# Exploring a minibinder for an actinomycete HIT family protein

The surface this minibinder covers on its target, a HIT family protein from Actinomycetes, is a patchwork of loops and helical segments. Valine, isoleucine, leucine and proline lie among polar and acidic residues.

Target sequence: MGSVFSAIINGDLPGRFVWEDEDVVAFLTIAPITQGHTLIVPRKEVDHWQEVDGELWTKVMDVARIVGQAVRPAFDAPRAGLLIAGLEVPHLHVHVFPAYDLGDFNISNANPDPSQESQDDAMTKLRGALRDLGYANNVPD

Starting binder, 80 residues: RKKKKIISEEILDIVKEYIESIVKKKRRKYARLAKEAGGKSIEDIFSLEKFKDWLDNQFGLKENLSEEELEELYEKIVSN

Predicted structure:
């Protein structure tokens, strides 16, 4: 039985992707804390971050770092936030998001109903920022 | 350019489980909003029509499920 993230990765469900490589993808969460909140997800379905193979872990975190570099200019944010929770989906996902104050580190403050327009805008901005950073080969489209 | 119309039982189960997880985490917020709206139930502020729209916006599934399947999924989420 696969996870909902595997279904998104396989194309069975829609996703707003901003990064793709052989081992790792990144796509927008459907319930952002702030506009631009992104999930970095290994294609391999692993659950607990501390049990992931070290080489795969390094690849996931390197993509998280790169997405963090894009998030700040894309949303004019003072910080890029980073956290792992793992309580909702048993598939490793690293949260990277624009952070404006400490309350943004509370996942329970997420917006469950972002507009389609704001999510499309966020995807466009992140894709653009990632291309500007030199990663066009990994940005969909 | 047709969207995939056949939803496997596995994907439906995954979506249902994911939706139930989201709703459970948001029940505190919905309960508070319902109380602020005069003691209404979650069903009063999260209608079947809002559920259908949300499901389609997030997963593109509205046209792939029968009305009966949508109602069954909705009832499992909003009922205790």
């Amino acid at each position: 039985m696969g996870s909902v993230f595997s279904a998104i990765i396989n194309g069975d469900l829609p996703g707003r992707f901003v990064w793709e490589d052989e081992d790792v993808v990144a796509f927008l969460t459907i319930a952002p804390i702030t506009q631009g909140h992104t999930l970095i997800v290994p294609r391999k379905e692993v659950d607990h971050w501390q049990e992931v193979d070290g080489e795969l872990w390094t690849k996931v975190m390197d993509v998280a770092r790169i997405v963090g570099q894009a998030v700040r200019p894309a949303f004019d944010a003072p910080r890029a936030g980073l956290l792992i929770a793992g309580l909702e989906v048993p598939h490793l996902h690293v949260h990277v998001f624009p952070a404006y104050d400490l309350g943004d580190f509370n996942i329970s403050n997420a917006n469950p109903d972002p507009s389609q327009e704001s999510q499309d805008d966020a995807m466009t901005k992140l894709r653009g920022a990632l291309r500007d950073l030199g990663y066009a080969n990994n940005v969909p489209d | 350019r047709k969207k995939k119309k056949i939803i496997s039982e596995e994907i439906l189960d995954i979506v249902k489980e994911y939706i139930e997880s989201i709703v459970k985490k948001k029940r505190r917020k919905y309960a508070r909003l319902a109380k602020e709206a005069g003691g209404k139930s979650i069903e009063d502020i999260f209608s079947l029509e809002k559920f259908k729209d949300w499901l389609d916006n997030q997963f593109g599934l509205k046209e792939n499920l029968s009305e009966e399947e949508l109602e069954e999924l909705y009832e499992k989420i909003v009922s205790n």

All structures and outcomes here are computed, and none has been confirmed by experiment. Each candidate mutates the best design so far and is compared with it.

## Tyr18→His + Lys29→Val + Gly60→Lys

How do these mutations alter the way the binder recognises the target?

Result: Predicted recognition worsens. Positions 18 and 29 lie in the binder's first helix and 60 in a loop. Neither design docks convincingly, so contacts offer no explanation. The starting design stays.

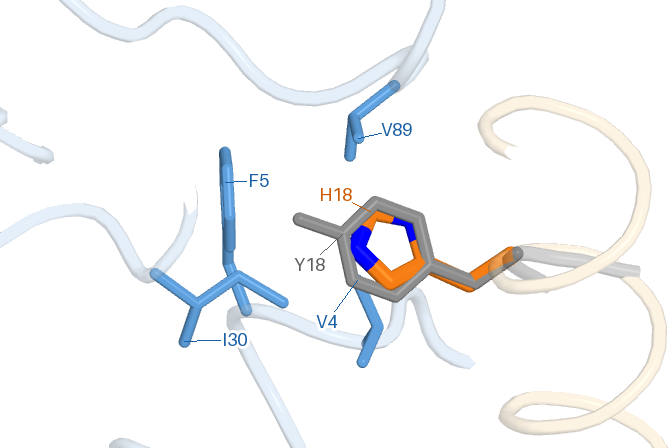
Tyr18→His near target Val4, Phe5, Ile30 and Val89, with the old side chain gray, the new one orange and target residues blue. Each close-up shows one of several predicted models, with close polar atoms joined by dashes; the text counts only contacts that most of the models share.

## Lys25→Arg + Lys29→Gly + Trp54→Tyr

Could this trio weaken the interaction?

Result: Unlikely; it is predicted to stay similar. These mutations, spread over the first and second helices, leave the binder's placement uncertain and are dropped.

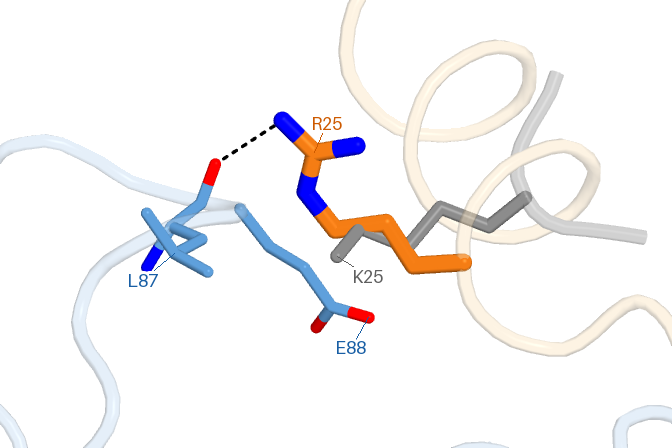
Lys25→Arg beside target Leu87 and Glu88.

## Ile11→Val + Lys25→Leu + Leu65→Phe

Is this combination neutral as far as binding goes?

Result: No, it is predicted to be beneficial, and all three are kept. The binder now has a credible placement. In its first helix, Leu25 rests against target Ser108 and Pro112, while Val11 grazes target Ala7 and Asp12. Phe65, in a loop, makes no consistent contact. Replacing a charge with leucine plausibly suits the proline's nonpolar ring, but no single mutation can take the credit.

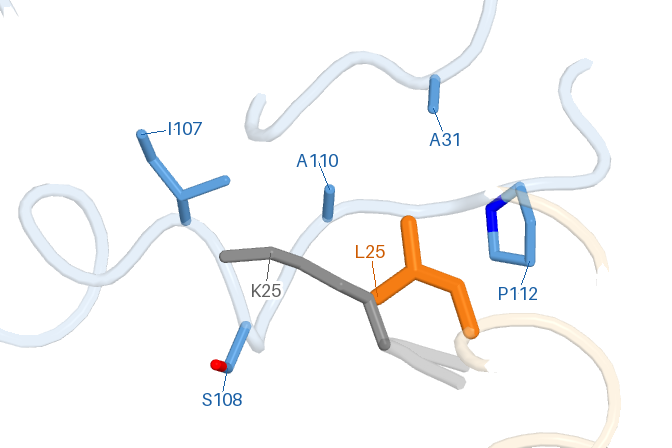
Lys25→Leu near target Ser108, Ala110 and Pro112, with the two binders superimposed.

## Leu61→Val

Is binding worse or better with valine in this binder loop?

Result: Neither; predicted binding is about the same, and leucine stays. The shorter valine only brushes target Leu13, where leucine packed. Hydrogen bonds from binder Lys26 and Asn57 also disappear, suggesting that none of these contacts is decisive.

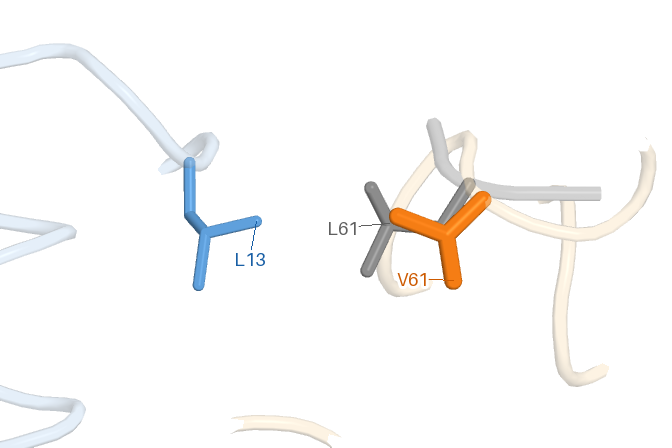
Leu61→Val beside target Leu13.

## Asn57→Ile

Is this second-helix mutation likely to harm binding?

Result: No, it is predicted to be neutral, and is not kept. Isoleucine still lies against target Gln116, although the hydrogen bond from the binder's backbone to that residue is lost, apparently at little cost.

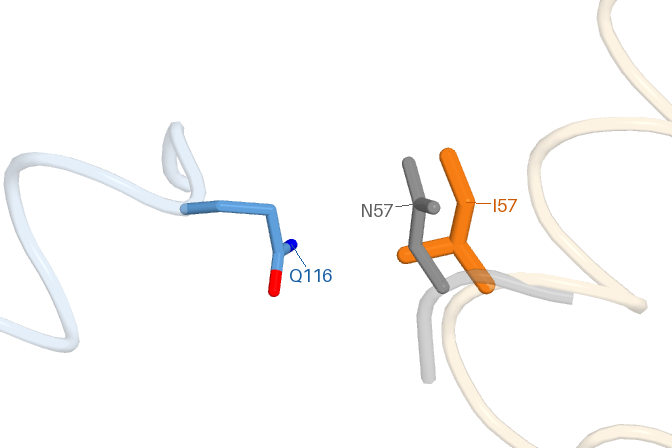
Asn57→Ile beside target Gln116.

## Ile7→Thr + Tyr18→Val + Arg28→Tyr

How does this set alter recognition?

Result: Predicted recognition worsens sharply, and the set is discarded. Previously, binder Tyr18 nestled against target Val4, Ile30 and Val89, binder Arg28 hydrogen-bonded to target Ser108, and the binder's loop residue Ile7 skimmed target Asp12. The candidate cannot be placed reliably. Losing the first two interactions is a plausible cause, though their effects cannot be separated here.

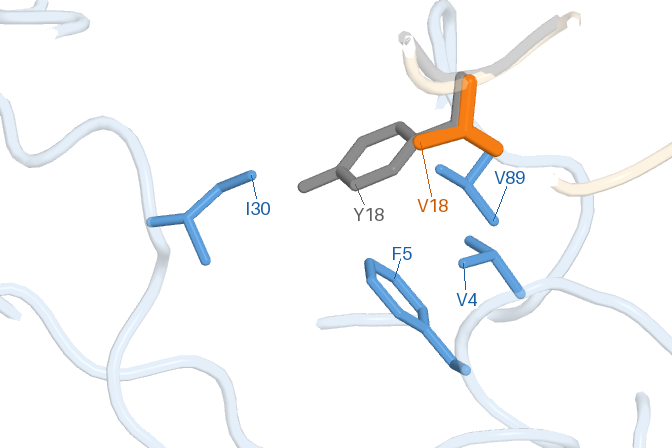
Tyr18→Val near target Val4, Phe5, Ile30 and Val89, with the binders superimposed.

## Glu10→Tyr + Lys26→Tyr + Phe59→Ile

Could these mutations weaken the interaction?

Result: Yes, they are expected to weaken it, and none is kept. Binder Lys26 had lain against target Pro112, hydrogen-bonded to its backbone and formed a salt bridge with target Asp113. Phe59, in the binder's second helix, had leaned on target Ile30, while binder Glu10 hardly reached target Met1 and Gly2. Docking becomes uncertain, leaving the culprit unclear.

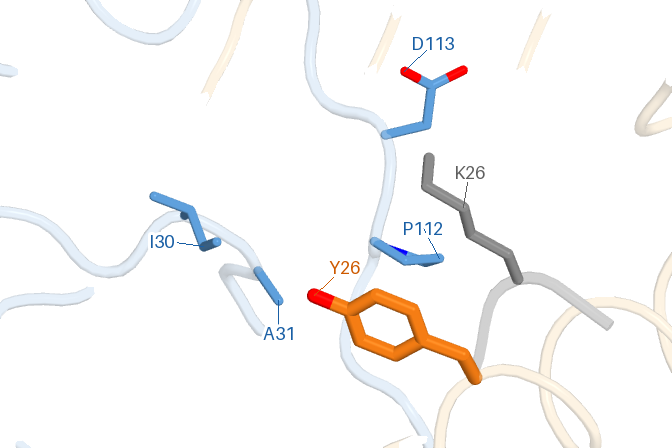
Lys26→Tyr near target Ile30, Ala31, Pro112 and Asp113.

## Val15→Ile + Leu25→Ile + Phe59→Lys

Is this a neutral change for binding?

Result: No, it is predicted to be highly detrimental, and is rejected. All three original residues packed against the target: Val15 on its Leu13, Leu25 on its Ser108 and Pro112, and Phe59 on its Ile30. No dependable placement remains. A charge beside a nonpolar patch may be costly, but either isoleucine could also fit poorly.

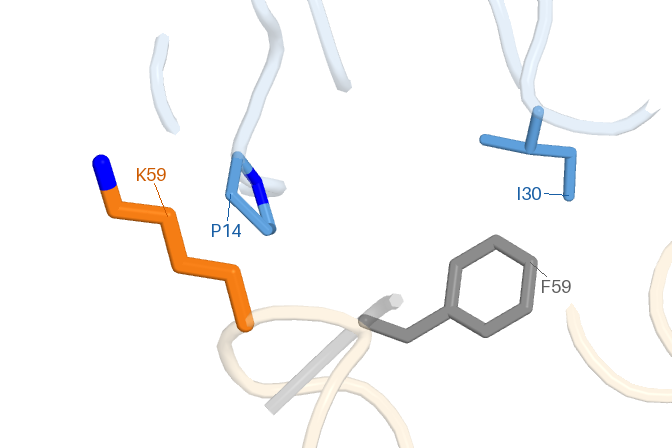
Phe59→Lys near target Pro14 and Ile30, with the binders superimposed.

## Gln58→Asn

Is binding worse or better with a shorter amide in the second helix?

Result: Neither; modelled binding holds steady, and glutamine stays. Both side chains meet target Ile30. Binder Ile22 loses its contact with that residue, and binder Asn57 its backbone hydrogen bond to target Gln116, without evident penalty.

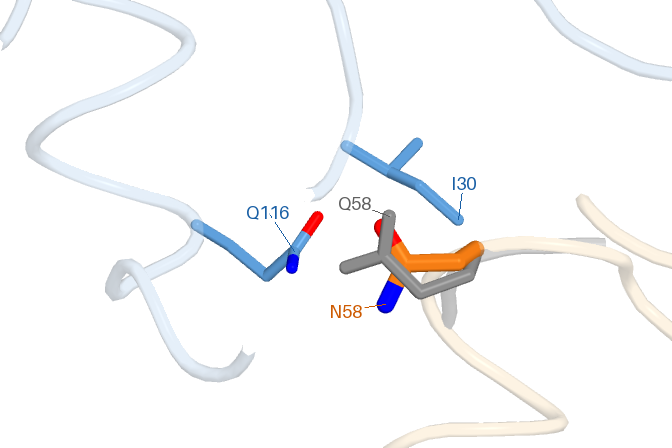
Gln58→Asn near target Ile30 and Gln116.

## Ile14→Leu

Is this first-helix swap likely to harm binding?

Result: No, it is predicted to help, and is carried forward. Leucine covers the same target residues as isoleucine: Gly2, Ser3 and Val4. The gains appear elsewhere, as binder Val11 settles against target Leu13 and binder Arg28 hydrogen-bonds to the backbone of target Ser108. Moving the side chain's branch point outward may let the whole helix sit better.

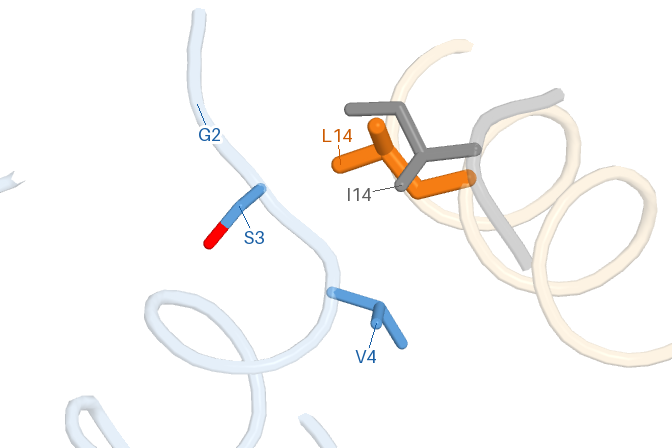
Ile14→Leu beside target Gly2, Ser3 and Val4.

## Glu10→Leu

How does removing this first-helix charge alter recognition?

Result: Predicted recognition is essentially unchanged, so glutamate stays. It rests on target Met1, which leucine only grazes. Extra hydrophobicity seems to offer little here.

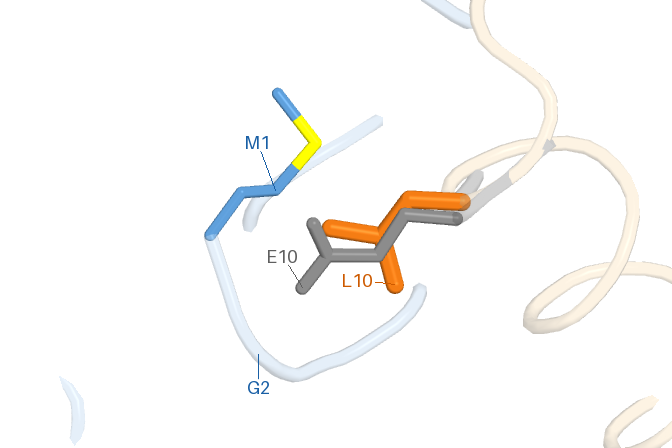
Glu10→Leu near target Met1 and Gly2.

## Phe59→Arg

Could arginine here weaken the interaction?

Result: Yes, weakening is predicted, and phenylalanine stays. In the best design so far, the ring makes only glancing contact with target Leu13, Pro14 and Ile30, yet with arginine the binder no longer docks convincingly. This nonpolar neighbourhood may disfavor charge, or the ring may support the binder's own fold. The latter would also fit the setbacks involving both isoleucine and lysine.

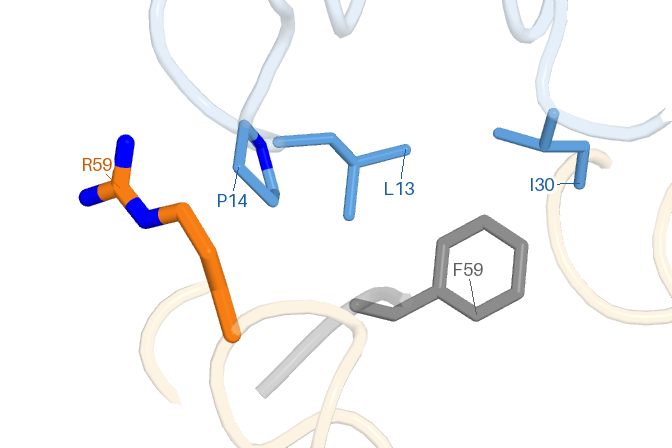
Phe59→Arg near target Leu13, Pro14 and Ile30, with the binders superimposed.

## Arg28→Tyr

Is this first-helix mutation neutral on its own?

Result: No, it is computed to be detrimental, and is dropped. Arginine donates a hydrogen bond to the backbone of target Ser108, whereas tyrosine finds no lasting contact. A long, flexible donor probably reaches where a rigid ring cannot.

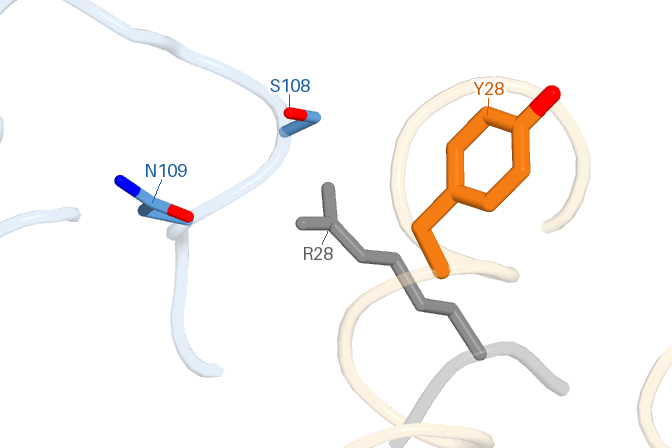
Arg28→Tyr near target Ser108 and Asn109.

## Tyr18→Val

Is binding worse or better with this mutation alone?

Result: Predicted binding is worse, so tyrosine stays. Its ring spans target Val4, Ile30 and Val89, while valine reaches only Val4. The smaller side chain seems unable to bridge this hydrophobic patch.

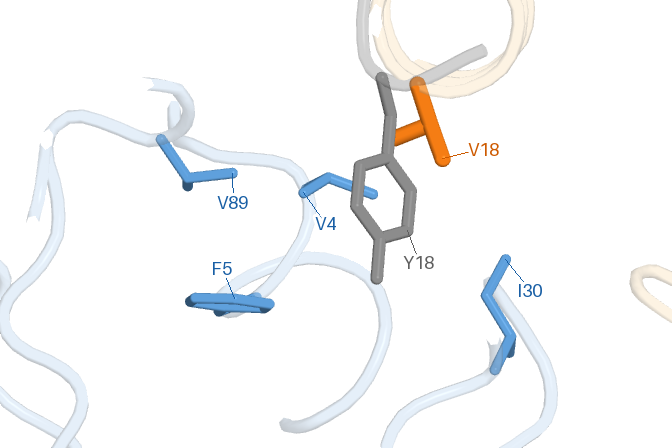
Tyr18→Val beside target Val4, Phe5, Ile30 and Val89.

## Lys5→Leu + Lys26→Gln + Gln58→Arg

Is this combination likely to harm binding?

Result: Yes, harm is predicted, and it is set aside. In a binder loop, Leu5 loses lysine's hydrogen bond to the target's Gly11 backbone and its contact with target Asp12. Binder Gln26 still touches target Pro112 but gives up the hydrogen bond and salt bridge.

Binder Arg58 keeps target Ile30, reaches target Pro114 and forms a salt bridge with target Asp113, which binder Trp54 now also touches. These gains apparently fail to offset the losses.

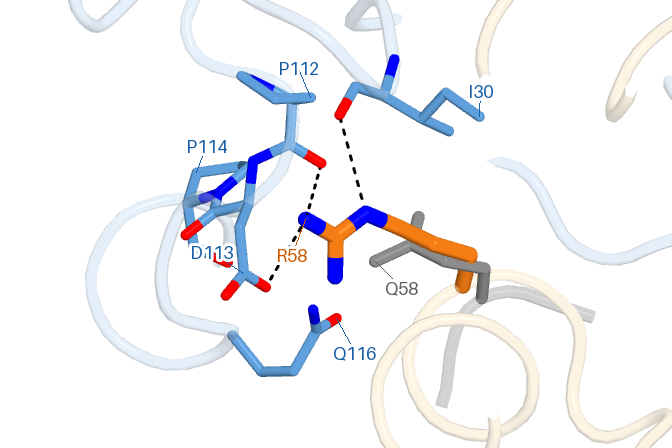
Gln58→Arg near target Ile30, Asp113 and Pro114.

## Lys26→Phe

How does phenylalanine at this first-helix position alter recognition?

Result: Predicted recognition improves greatly, and the mutation is kept. Lysine's hydrogen bond and salt bridge give way to a ring lying against target Pro112 and Asp113. Binder Lys29 gains a hydrogen bond to target Asn111 and binder Trp54 meets target Asp113, while binder Ile22 loses contact with target Ile30.

Aromatic rings often pair well with proline, which, along with the neighbours' new contacts, may explain the gain. Tyrosine here belonged to a poorer candidate, but its hydroxyl or the two accompanying mutations could account for that.

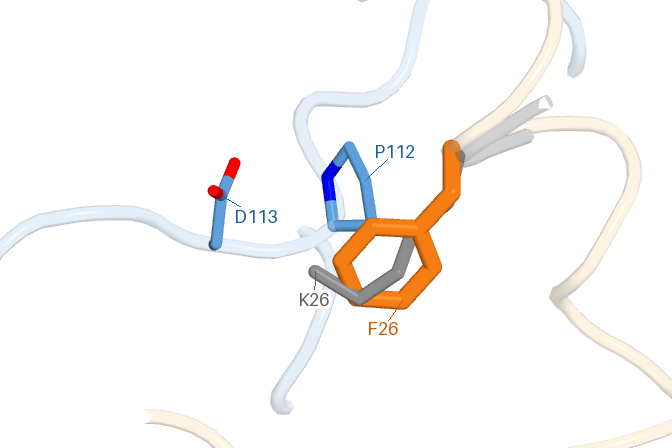
Lys26→Phe beside target Pro112 and Asp113.

## What this target wants from a binder

The best design overall carries Ile11→Val + Ile14→Leu + Lys25→Leu + Lys26→Phe + Leu65→Phe. Its interface is confidently modelled, and it is predicted to bind far better than the starting design.

Its sequence: RKKKKIISEEVLDLVKEYIESIVKLFRRKYARLAKEAGGKSIEDIFSLEKFKDWLDNQFGLKENFSEEELEELYEKIVSN

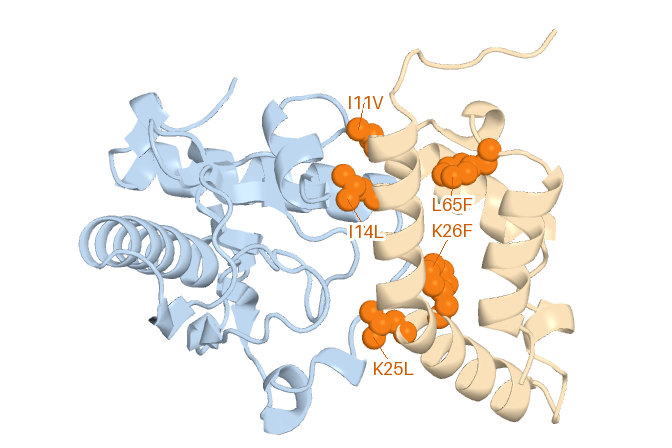
The whole final complex, with the target pale blue, the binder pale orange and side chains that differ from the start as orange spheres.

The predictions favor a first helix with a nonpolar face. Binder Val11, Leu14 and Val15 cover the target's N-terminal stretch, and a large ring at binder position 18 bridges target Val4, Ile30 and Val89. Binder Leu25 and Phe26 both meet target Pro112. Single mutations support Leu14, Tyr18 and especially Phe26, whereas Val11, Val15 and Leu25 were tested only in combinations.

Polar contacts complete the modelled interface. Binder Arg28 and Trp54 hydrogen-bond to the target's backbone, and binder Lys29 and Tyr30 engage target Asp113. Binder positions 10, 57, 58 and 61 tolerate the single substitutions tried.

The predictions argue against shrinking binder Tyr18, replacing Arg28 with tyrosine or putting a positive charge in place of Phe59. They also suggest that a salt bridge is not always worth preserving: at binder position 26, a well-placed phenylalanine is favored over it.